# Mutational analysis of an antibody Fv against PurS

A site built from β-strands, a helix and connecting loops poses a mixed chemical problem: a binder must accommodate nonpolar side chains, charges of both signs and backbone groups that give up water when they are covered. The target here, the PurS subunit of phosphoribosylformylglycinamidine synthase from a candidate-phylum bacterium, presented such a surface to an antibody Fv.

Target sequence: MIKMRVYINSKQGIIDPAGKAIRLGLLNLGYNDTKQVNCGKIIDIEFNHDNAEKAKIETKDMCEKLLANPNMENYSFEIIEREAHI

Starting Fv: VH: EVQLVESGGGLVQPGGSLRLSCVASGLTSNRDLSSWVRQAPGKGLEWVSAITGKGDFTYYSDSVKGRFTISRDSSMNTLYLQMDSLRVEDTAVYFCARQVSGKYGVVFNNNMTLHYWGQGTLVTVSS VL: QSVVTQPPSVSAAPGQKVTISCSGGSFSVFKSDVSWYQQLPGTAPKLLIYDNNQRPSGIPDRFSGSKSGTSATLDITGLQTGDEADYYCGTYDRKKDILVFGGGTKLTVL

In silico complex, binder last:
């Protein structure tokens, strides 16, 4: 069993509407030193196997096909849990 | 400021082996990506291999896959390149390089940028 | 060399502007961000531009990058004799999971 954590964020120069809206809300609440707010997603995926190379290939494919918009977002992933089947 | 210092280069015969080291100093993160890049005499840059900060994943160019092994020590301060079955075309200056984790504290897999470079170590493969 | 193409050389006089191009051929270089590196004679490369157009700290604004359609460019304005170097673009081939450098461009300041 491998648990993969996927990070997805906007590319540099792409407007982040959620972050912009949050910053405006924070300024309206009086947090006037707020310069920038950036939002992203964390997606945790559990695999029924313990093969790190296989999980790397599968997770990359998932990111390219579904989890991220390749024109607007970057992704990164890392193993956060690994157990051998016994 | 990150400083990277390579060592372990030298003269070796074809079919031989060498192990390169790269010691990092300064502010580093266990989320930075580390790479080896080589430059043959009078030629351009060729990326060789990379390893993630946690060591979870390794990446190799086709020209070295199966012959070279990238690794790091548990402190994340020393990067290694084990070079086996060396060929004359592996003759180059070998640089280590590091991608600092981005402004979200991660290094994105679809954007590899080499922020810091060492000064290189020469590997010569000849009879 | 590589499937990422740069002109082999460019030249201009001090104070002038040069533009160095970087274009991808048969792989997905234009879906990935481009970085630029300067290599002064006898030295290690140094990062000039990342994420297409971002300058790291310490790089003057006379160095600028852009990416449009099928190519990326590095512009150097106010050319100085100390800018005489080799310049490389780098990008990520998302299909092969490799970093790919262009063949390099030698800048001569006349």
């Amino acid at each position: 069993m491998i648990k993969m954590r996927v990070y997805i964020n906007s590319k540099q120069g792409i407007i982040d509407p959620a972050g912009k809206a949050i910053r405006l809300g924070l300024l309206n609440l009086g947090y006037n030193d707020t310069k920038q707010v950036n939002c992203g997603k964390i997606i945790d995926i559990e695999f029924n196997h313990d093969n790190a190379e296989k999980a790397k290939i599968e997770t990359k494919d998932m990111c390219e096909k579904l989890l991220a918009n390749p024109n607007m977002e970057n992704y990164s992933f890392e193993i956060i849990e690994r157990e051998a089947h016994i | 400021e990150v400083q990277l210092v390579e060592s372990g280069g030298g003269l070796v015969q074809p079919g031989g082996s060498l192990r390169l080291s790269c010691v990092a100093s300064g502010l580093t993160s266990n989320r930075d990506l580390s790479s080896w890049v080589r430059q043959a005499p009078g030629k351009g840059l060729e990326w060789v291999s990379a390893i993630t900060g946690k060591g979870d994943f390794t990446y190799y160019s086709d020209s070295v896959k199966g012959r070279f092994t990238i690794s790091r020590d548990s402190s994340m301060n020393t990067l290694y390149l084990q070079m086996d079955s060396l060929r004359v075309e592996d003759t180059a200056v070998y640089f280590c390089a590091r991608q600092v984790s981005g402004k979200y504290g991660v290094v994105f897999n679809n954007n590899m940028t080499l922020h810091y470079w060492g000064q290189g170590t020469l590997v010569t493969v000849s009879s | 060399q590589s499937v990422v193409t740069q002109p082999p050389s460019v030249s201009a006089a001090p104070g002038q502007k040069v533009t160095i191009s970087c274009s991808g051929g048969s792989f997905s270089v234009f879906k990935s961000d481009v970085s630029w590196y300067q290599q002064l004679p006898g030295t290690a490369p140094k990062l000039l531009i990342y994420d297409n157009n971002q300058r790291p700290s310490g790089i003057p604004d006379r160095f600028s990058g852009s990416k449009s359609g099928t190519s990326a460019t590095l512009d150097i304005t106010g050319l100085q004799t100390g800018d005489e170097a080799d310049y490389y673009c780098g990008t990520y081939d998302r299909k092969k999971d490799i970093l790919v450098f262009g063949g390099g461009t030698k800048l001569t300041v006349l």

All structures and binding outcomes described here were predicted by computation, and none was measured. Residues were numbered sequentially along each chain, without a standard antibody scheme. Each variant was made from, and compared with, the current lead, which was initially the starting Fv.

## Heavy-chain Y59E / light-chain Q54R

Heavy-chain Y59E in CDR-H2, combined with light-chain Q54R in CDR-L2, was predicted to weaken binding. In the lead, heavy-chain Tyr59 lay against target Lys56 and light-chain Gln54 against target Gln12. Glutamate near lysine might seem attractive, but the variant could not be placed reliably on the target, so neither its contacts nor the responsible mutation could be identified.

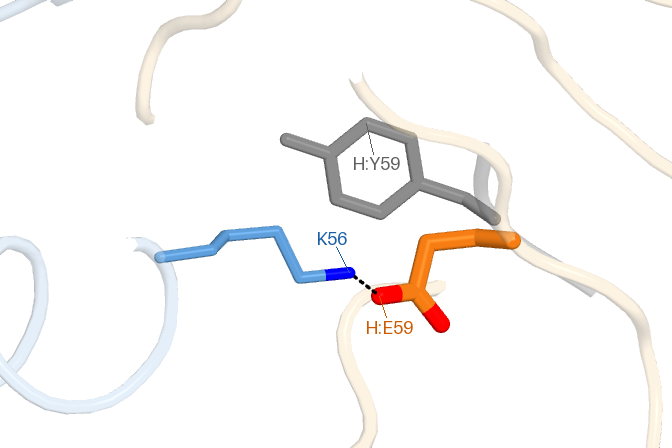
Heavy-chain Y59E beside target Lys56, with the old side chain in gray, the new one in orange and the target residue in blue. Dashes in these pictures mark polar contacts in a single prediction; some don't hold up in repeat predictions, and the text doesn't count them.

## Light-chain Q54N

Light-chain Q54N left predicted affinity about the same and was not kept. Asparagine retained the amide on a shorter side chain but no longer rested against target Gln12, suggesting that this loop contact contributed little.

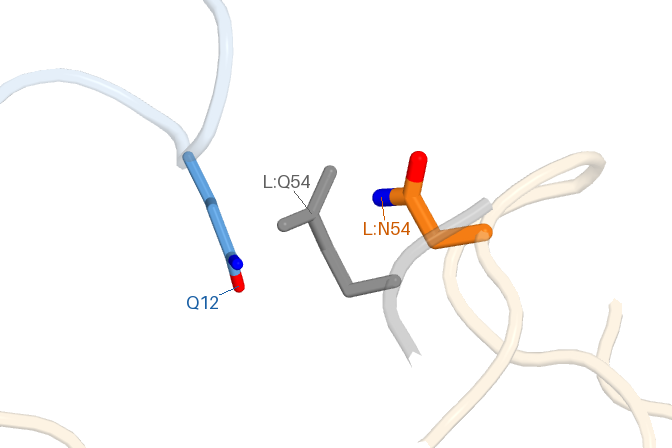
Light-chain Q54N beside target Gln12.

## Heavy-chain K103R

Computed binding went up with heavy-chain K103R in CDR-H3. Lysine had only grazed target Asn38, whereas arginine lay against it and hydrogen-bonded to the backbone of target Ser10. Since the charge was conserved, the gain probably reflected the reach, flat shape and additional donors of the guanidinium group. This variant became the current lead.

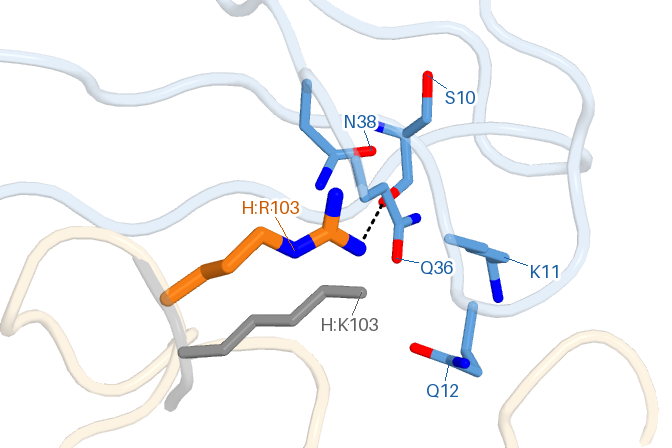
Heavy-chain K103R with target Ser10, Lys11, Gln12, Gln36 and Asn38.

## Heavy-chain F108W

The heavy-chain F108W variant, also in CDR-H3, was predicted to bind better. Phenylalanine had contacted target Asn9 and Asn74; tryptophan kept these partners and extended to Tyr7, Ile8, Tyr75 and Ser76. The larger indole appeared to cover this strand surface more fully. Nearby, heavy-chain Tyr104 gained a hydrogen bond to target Asn38, while heavy-chain Arg103 lost its bond to target Ser10. The mutation was carried forward.

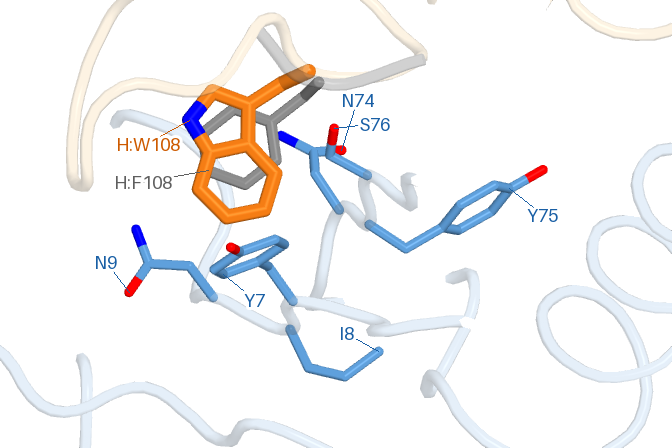
Heavy-chain F108W with target Tyr7, Ile8, Asn9, Asn74, Tyr75 and Ser76.

## Heavy-chain N109Q / light-chain Y92H

Together, heavy-chain N109Q in CDR-H3 and light-chain Y92H in CDR-L3 were predicted to stabilize the complex. Heavy-chain residue 109 kept its main-chain hydrogen bond with target Tyr75, but its side chain changed partners. Asparagine had engaged Tyr75, whereas the longer glutamine lay along target Ser76 and Phe77, hydrogen-bonding to the serine and to the phenylalanine backbone. Heavy-chain Asn110 gained a bond to the target Tyr75 backbone, and heavy-chain Tyr104 lost its bond to target Asn38.

Light-chain residue 92 had no persistent target contact in either form. Glutamine was thus the more obvious explanation, although its effect was not isolated. Both mutations entered the current lead.

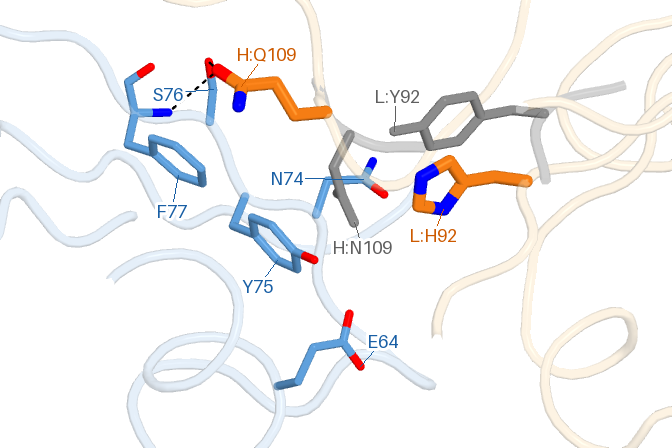
Heavy-chain N109Q and light-chain Y92H with target Glu64, Asn74, Tyr75, Ser76 and Phe77.

## Heavy-chain V100D/N111Q

Predicted affinity was much lower for heavy-chain V100D/N111Q in CDR-H3, and the pair was discarded. Heavy-chain residue 100 made no sustained target contact before or after, while Gln111 sat more fully against target Asn74 than asparagine had. Neighboring contacts were reshuffled: heavy-chain Tyr104 left target Tyr7 and replaced heavy-chain Arg103 against target Asn38, and heavy-chain Asn110 gained a hydrogen bond to target Asn74. A charge in place of valine may have disturbed the loop, but either mutation could have contributed.

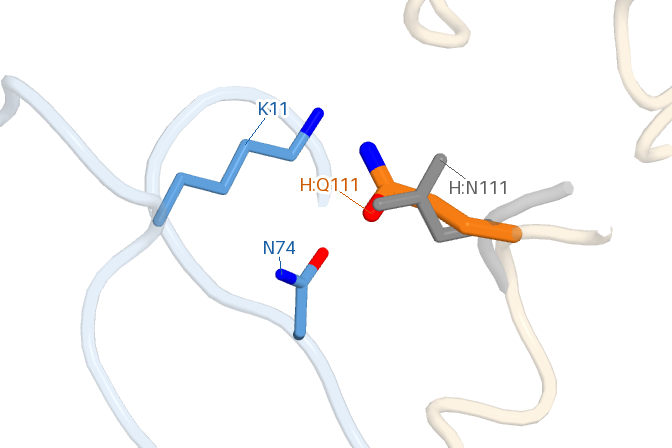
Heavy-chain N111Q with target Lys11 and Asn74.

## Light-chain Y50K

The light-chain framework mutation Y50K made no appreciable difference to computed binding. Neither tyrosine nor lysine engaged the target consistently, so the new charge had no evident partner there. The lead was unchanged.

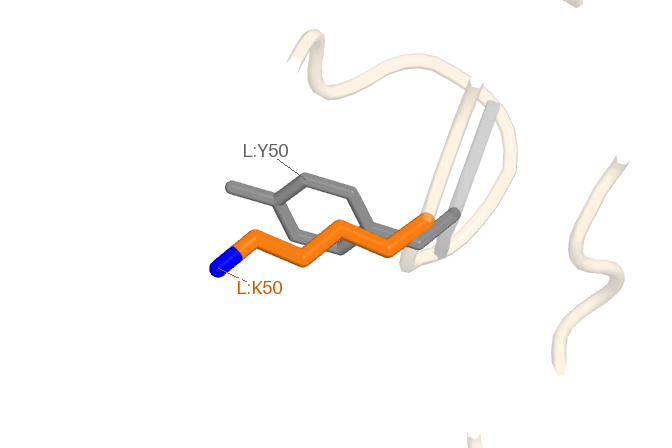
Light-chain Y50K, with no target residue near enough to be drawn.

## Heavy-chain Y59W / light-chain P56A

Heavy-chain Y59W with light-chain P56A was predicted to bind about as well as the lead, and neither was adopted. Tryptophan rested against target Lys56 as tyrosine had, consistent with either aromatic ring suiting the lysine side chain. Light-chain residue 56, in CDR-L2, remained without a stable target contact. The contact of heavy-chain Tyr104 with target Tyr7 and the hydrogen bond from heavy-chain Gln109 to target Ser76 disappeared without an evident net cost.

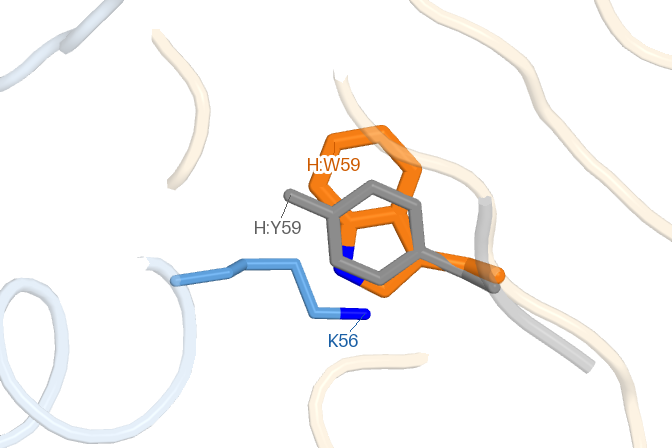
Heavy-chain Y59W beside target Lys56.

## Heavy-chain R31Y

Heavy-chain R31Y in CDR-H1 was predicted to destabilize the complex. Arginine had formed a salt bridge with Glu78 on a target strand, and the neutral tyrosine established no lasting contact in its place. Loss of the charge pair was the likely cause, and arginine was retained.

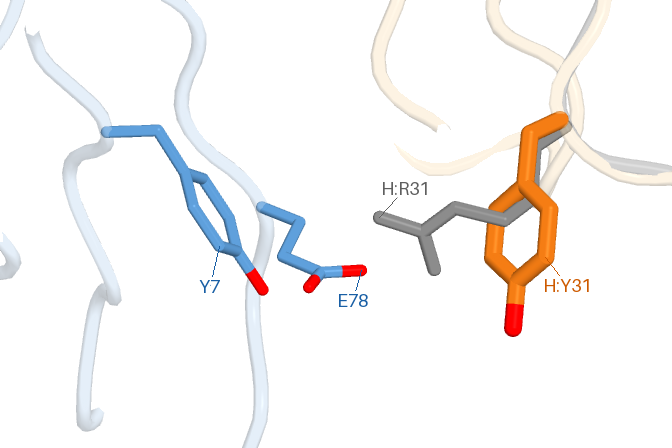
Heavy-chain R31Y with target Tyr7 and Glu78.

## Light-chain F30V

Computed binding was essentially unchanged by light-chain F30V in CDR-L1. Neither the aromatic ring nor the smaller valine maintained contact with the target, which fitted the neutral result. The mutation was not carried forward.

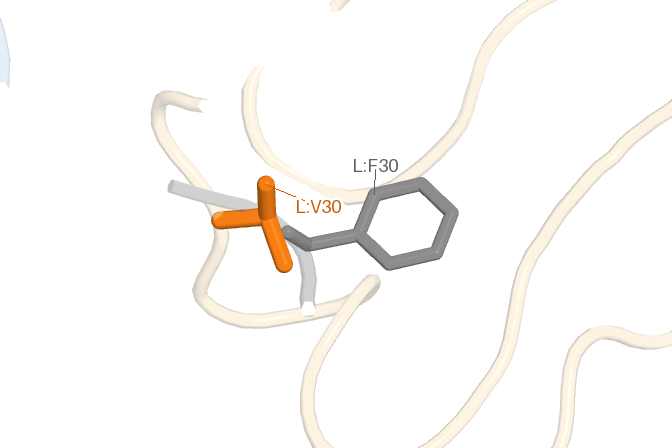
Light-chain F30V, with no target residue within drawing range.

## Light-chain R94G

The light-chain R94G variant, in CDR-L3, was predicted to bind worse and was dropped. Arginine had formed a salt bridge with Glu64 on the target helix, lain against Glu64 and Pro70, and hydrogen-bonded to target Asn71. Glycine preserved only the bond from its own backbone to target Lys60. The lost side-chain contacts, greater loop flexibility or both could have been responsible.

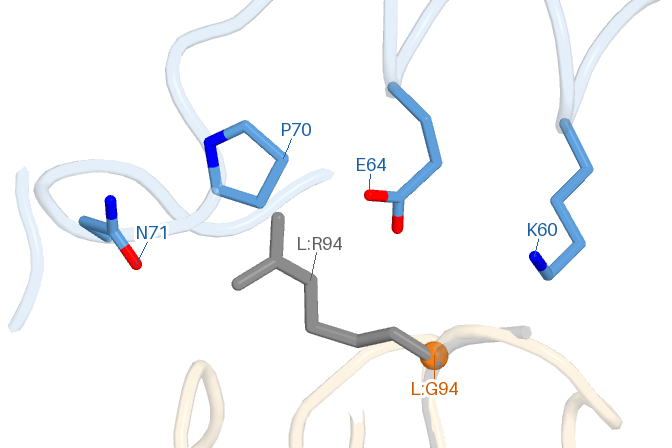
Light-chain R94G with target Lys60, Glu64, Pro70 and Asn71.

## Heavy-chain F57Y/Y104I

Computed binding went down sharply with heavy-chain F57Y/Y104I, and the lead was retained. Heavy-chain Phe57 in CDR-H2 had occupied a largely nonpolar patch formed by target Met4, Lys56, Phe77 and Ile79, while heavy-chain Tyr104 in CDR-H3 had covered target Tyr7 and Asn9. No dependable model of the variant complex emerged. Burial of a hydroxyl at the first site and loss of a flat ring at the second were both plausible penalties, but they could not be separated.

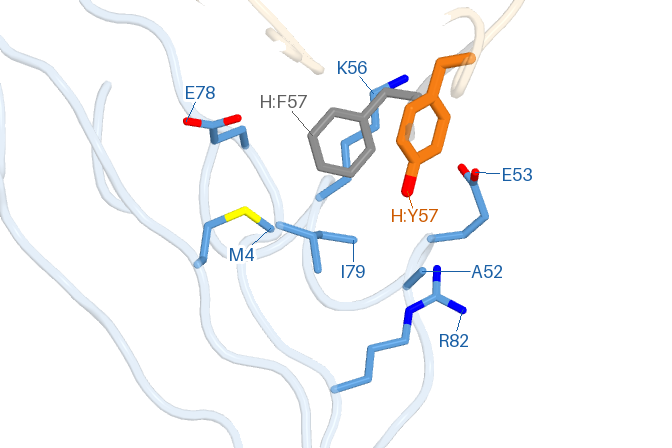
Heavy-chain F57Y with target Met4, Ala52, Glu53, Lys56, Glu78, Ile79 and Arg82.

## Heavy-chain V107I

Heavy-chain V107I in CDR-H3 was predicted to weaken binding greatly. The valine backbone had hydrogen-bonded to target Ser76; isoleucine lost this bond and only brushed target Tyr75 and Ser76. Light-chain Asp51 also lost contact with target Gln12. The added methylene may have kept the loop from seating against the strand, with effects beyond the mutated site. Valine was kept.

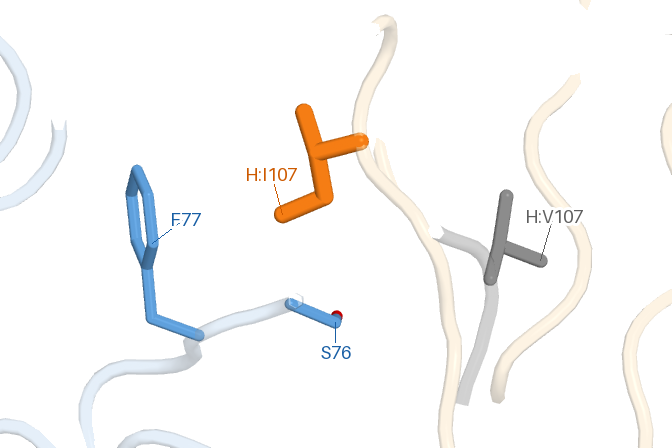
Heavy-chain V107I with target Ser76 and Phe77, with the old binder superimposed on the new pose.

## Heavy-chain R31T

Predicted affinity was lower with heavy-chain R31T, which was not adopted. Threonine lost the salt bridge to target Glu78 and found no regular partner, and heavy-chain Tyr104 lost contact with target Tyr7. That a small neutral residue and a large one both fared worse pointed to the charge and reach of arginine, more than to its bulk.

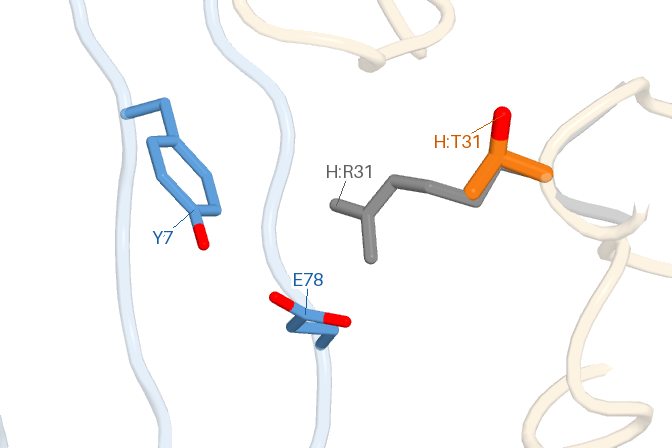
Heavy-chain R31T with target Tyr7 and Glu78.

## Light-chain R94P

Light-chain R94P left computed binding roughly level and did not replace the lead. Proline made only glancing contact with target Lys60 and Glu64, and heavy-chain Gln109 lost its hydrogen bond to target Ser76. The contacts did not explain why giving up the arginine interactions was tolerated. Proline, unlike glycine, restricts the backbone and may have compensated by stiffening the loop.

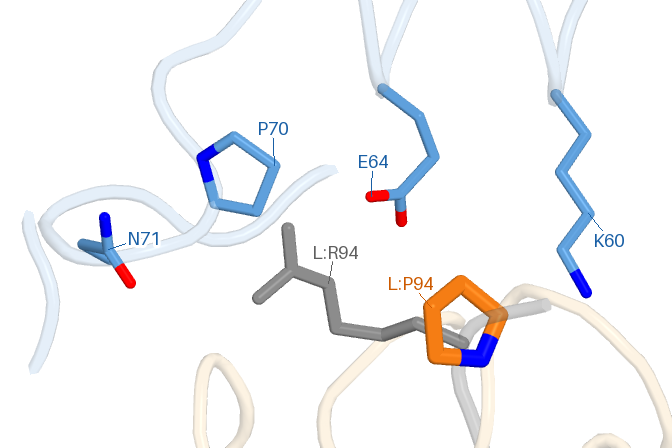
Light-chain R94P with target Lys60, Glu64, Pro70 and Asn71.

## Light-chain R94I

With light-chain R94I, computed binding went down, and arginine again stayed. Isoleucine kept the backbone bond to target Lys60 and lay against target Glu64, but lost the salt bridge and the contacts with target Pro70 and Asn71. A new hydrogen bond from the light-chain Lys31 backbone to target Lys11 and a salt bridge from light-chain Asp97 to target Lys60 did not make up the difference. Isoleucine possibly offered neither the polar interactions of arginine nor the constraint of proline.

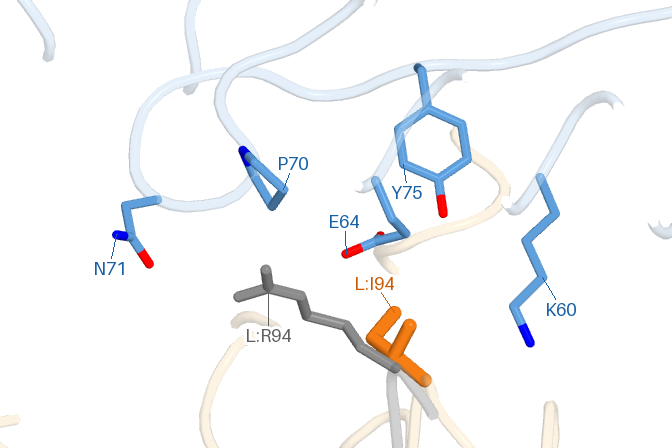
Light-chain R94I with target Lys60, Glu64, Pro70, Asn71 and Tyr75.

## Heavy-chain F57Y/T58G

The CDR-H2 variant heavy-chain F57Y/T58G was predicted to bind far worse and was discarded. In the lead, heavy-chain Phe57 sat on its nonpolar patch and the adjacent Thr58 backbone hydrogen-bonded to target Lys56. The variant's binding mode was too uncertain to assign contacts. F57Y had now appeared in two large losses, casting suspicion on the hydroxyl, but it was not examined alone, and glycine could itself have loosened the loop.

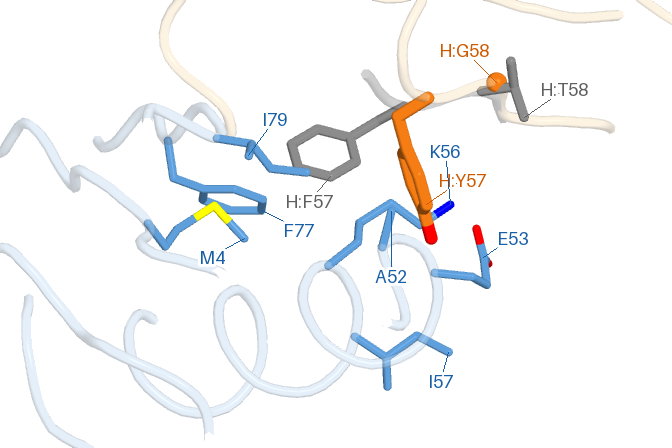
Heavy-chain F57Y/T58G superimposed on the earlier design's pose, with target Met4, Ala52, Glu53, Lys56, Ile57, Phe77 and Ile79.

## Heavy-chain M112R

Heavy-chain M112R in CDR-H3 was predicted to strengthen binding and was carried forward. Neither methionine nor arginine held a direct contact with the target. Heavy-chain Gln109 settled against target Tyr75 while losing its hydrogen bonds to target Ser76 and the Phe77 backbone. These changes did not readily account for the gain, although an indirect effect on loop shape or electrostatics was possible.

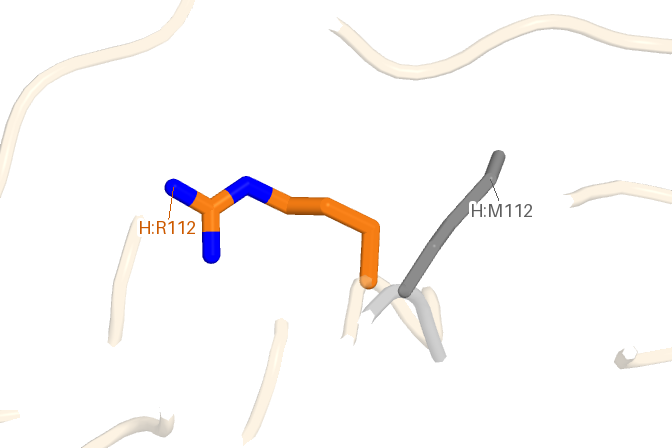
Heavy-chain M112R, with no target residue close enough to be shown.

## The final design

The best design combined heavy-chain K103R/F108W/N109Q/M112R with light-chain Y92H. Its predicted affinity was far higher than that of the starting Fv, and its interface was modelled with confidence.

Final Fv: VH: EVQLVESGGGLVQPGGSLRLSCVASGLTSNRDLSSWVRQAPGKGLEWVSAITGKGDFTYYSDSVKGRFTISRDSSMNTLYLQMDSLRVEDTAVYFCARQVSGRYGVVWQNNRTLHYWGQGTLVTVSS VL: QSVVTQPPSVSAAPGQKVTISCSGGSFSVFKSDVSWYQQLPGTAPKLLIYDNNQRPSGIPDRFSGSKSGTSATLDITGLQTGDEADYYCGTHDRKKDILVFGGGTKLTVL

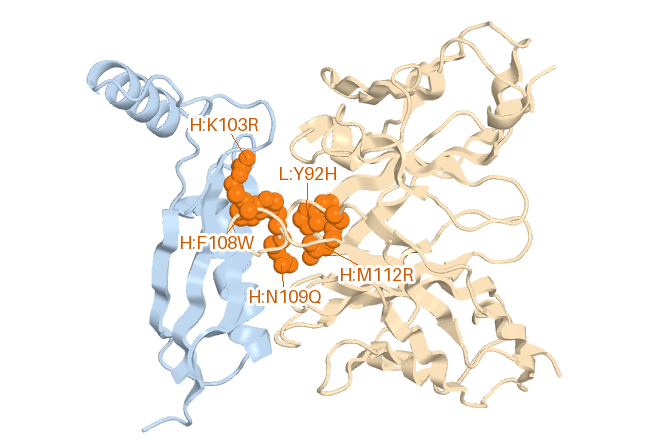
The final complex, with the target in pale blue, the Fv in pale orange and side chains that differ from the start as orange spheres.

## What the predictions favored at this site

The predictions favored a CDR-H3 fitted closely to the target strands. In the heavy chain, this meant arginine at 103, which in the final model hydrogen-bonded to target Asn9 and Asn38, and a broad tryptophan ring at 108 across target Tyr7, Asn9 and Asn74 to Ser76. Heavy-chain Val107, Gln109 and Asn110 supplied backbone-mediated hydrogen bonds along target Glu73 to Ser76. Heavy-chain Arg112 was favored without a direct contact, and Gln109 was assessed only together with light-chain His92.

Around this loop, the favored design paired positive side chains with target carboxylates: heavy-chain Arg31 and Lys54 with Glu78, and light-chain Arg94 with Glu64, although proline was tolerated at that light-chain position. It also kept heavy-chain Phe57 on the nonpolar patch around target Met4, Phe77 and Ile79, and an aromatic ring at heavy-chain 59 against target Lys56.

The predictions argued against neutral replacements for heavy-chain Arg31, glycine or isoleucine at light-chain 94, and even the modest extra bulk of isoleucine at heavy-chain 107. Tyrosine at heavy-chain 57 and acidic residues at heavy-chain 59 or 100 also warranted caution, though that evidence came only from paired mutations.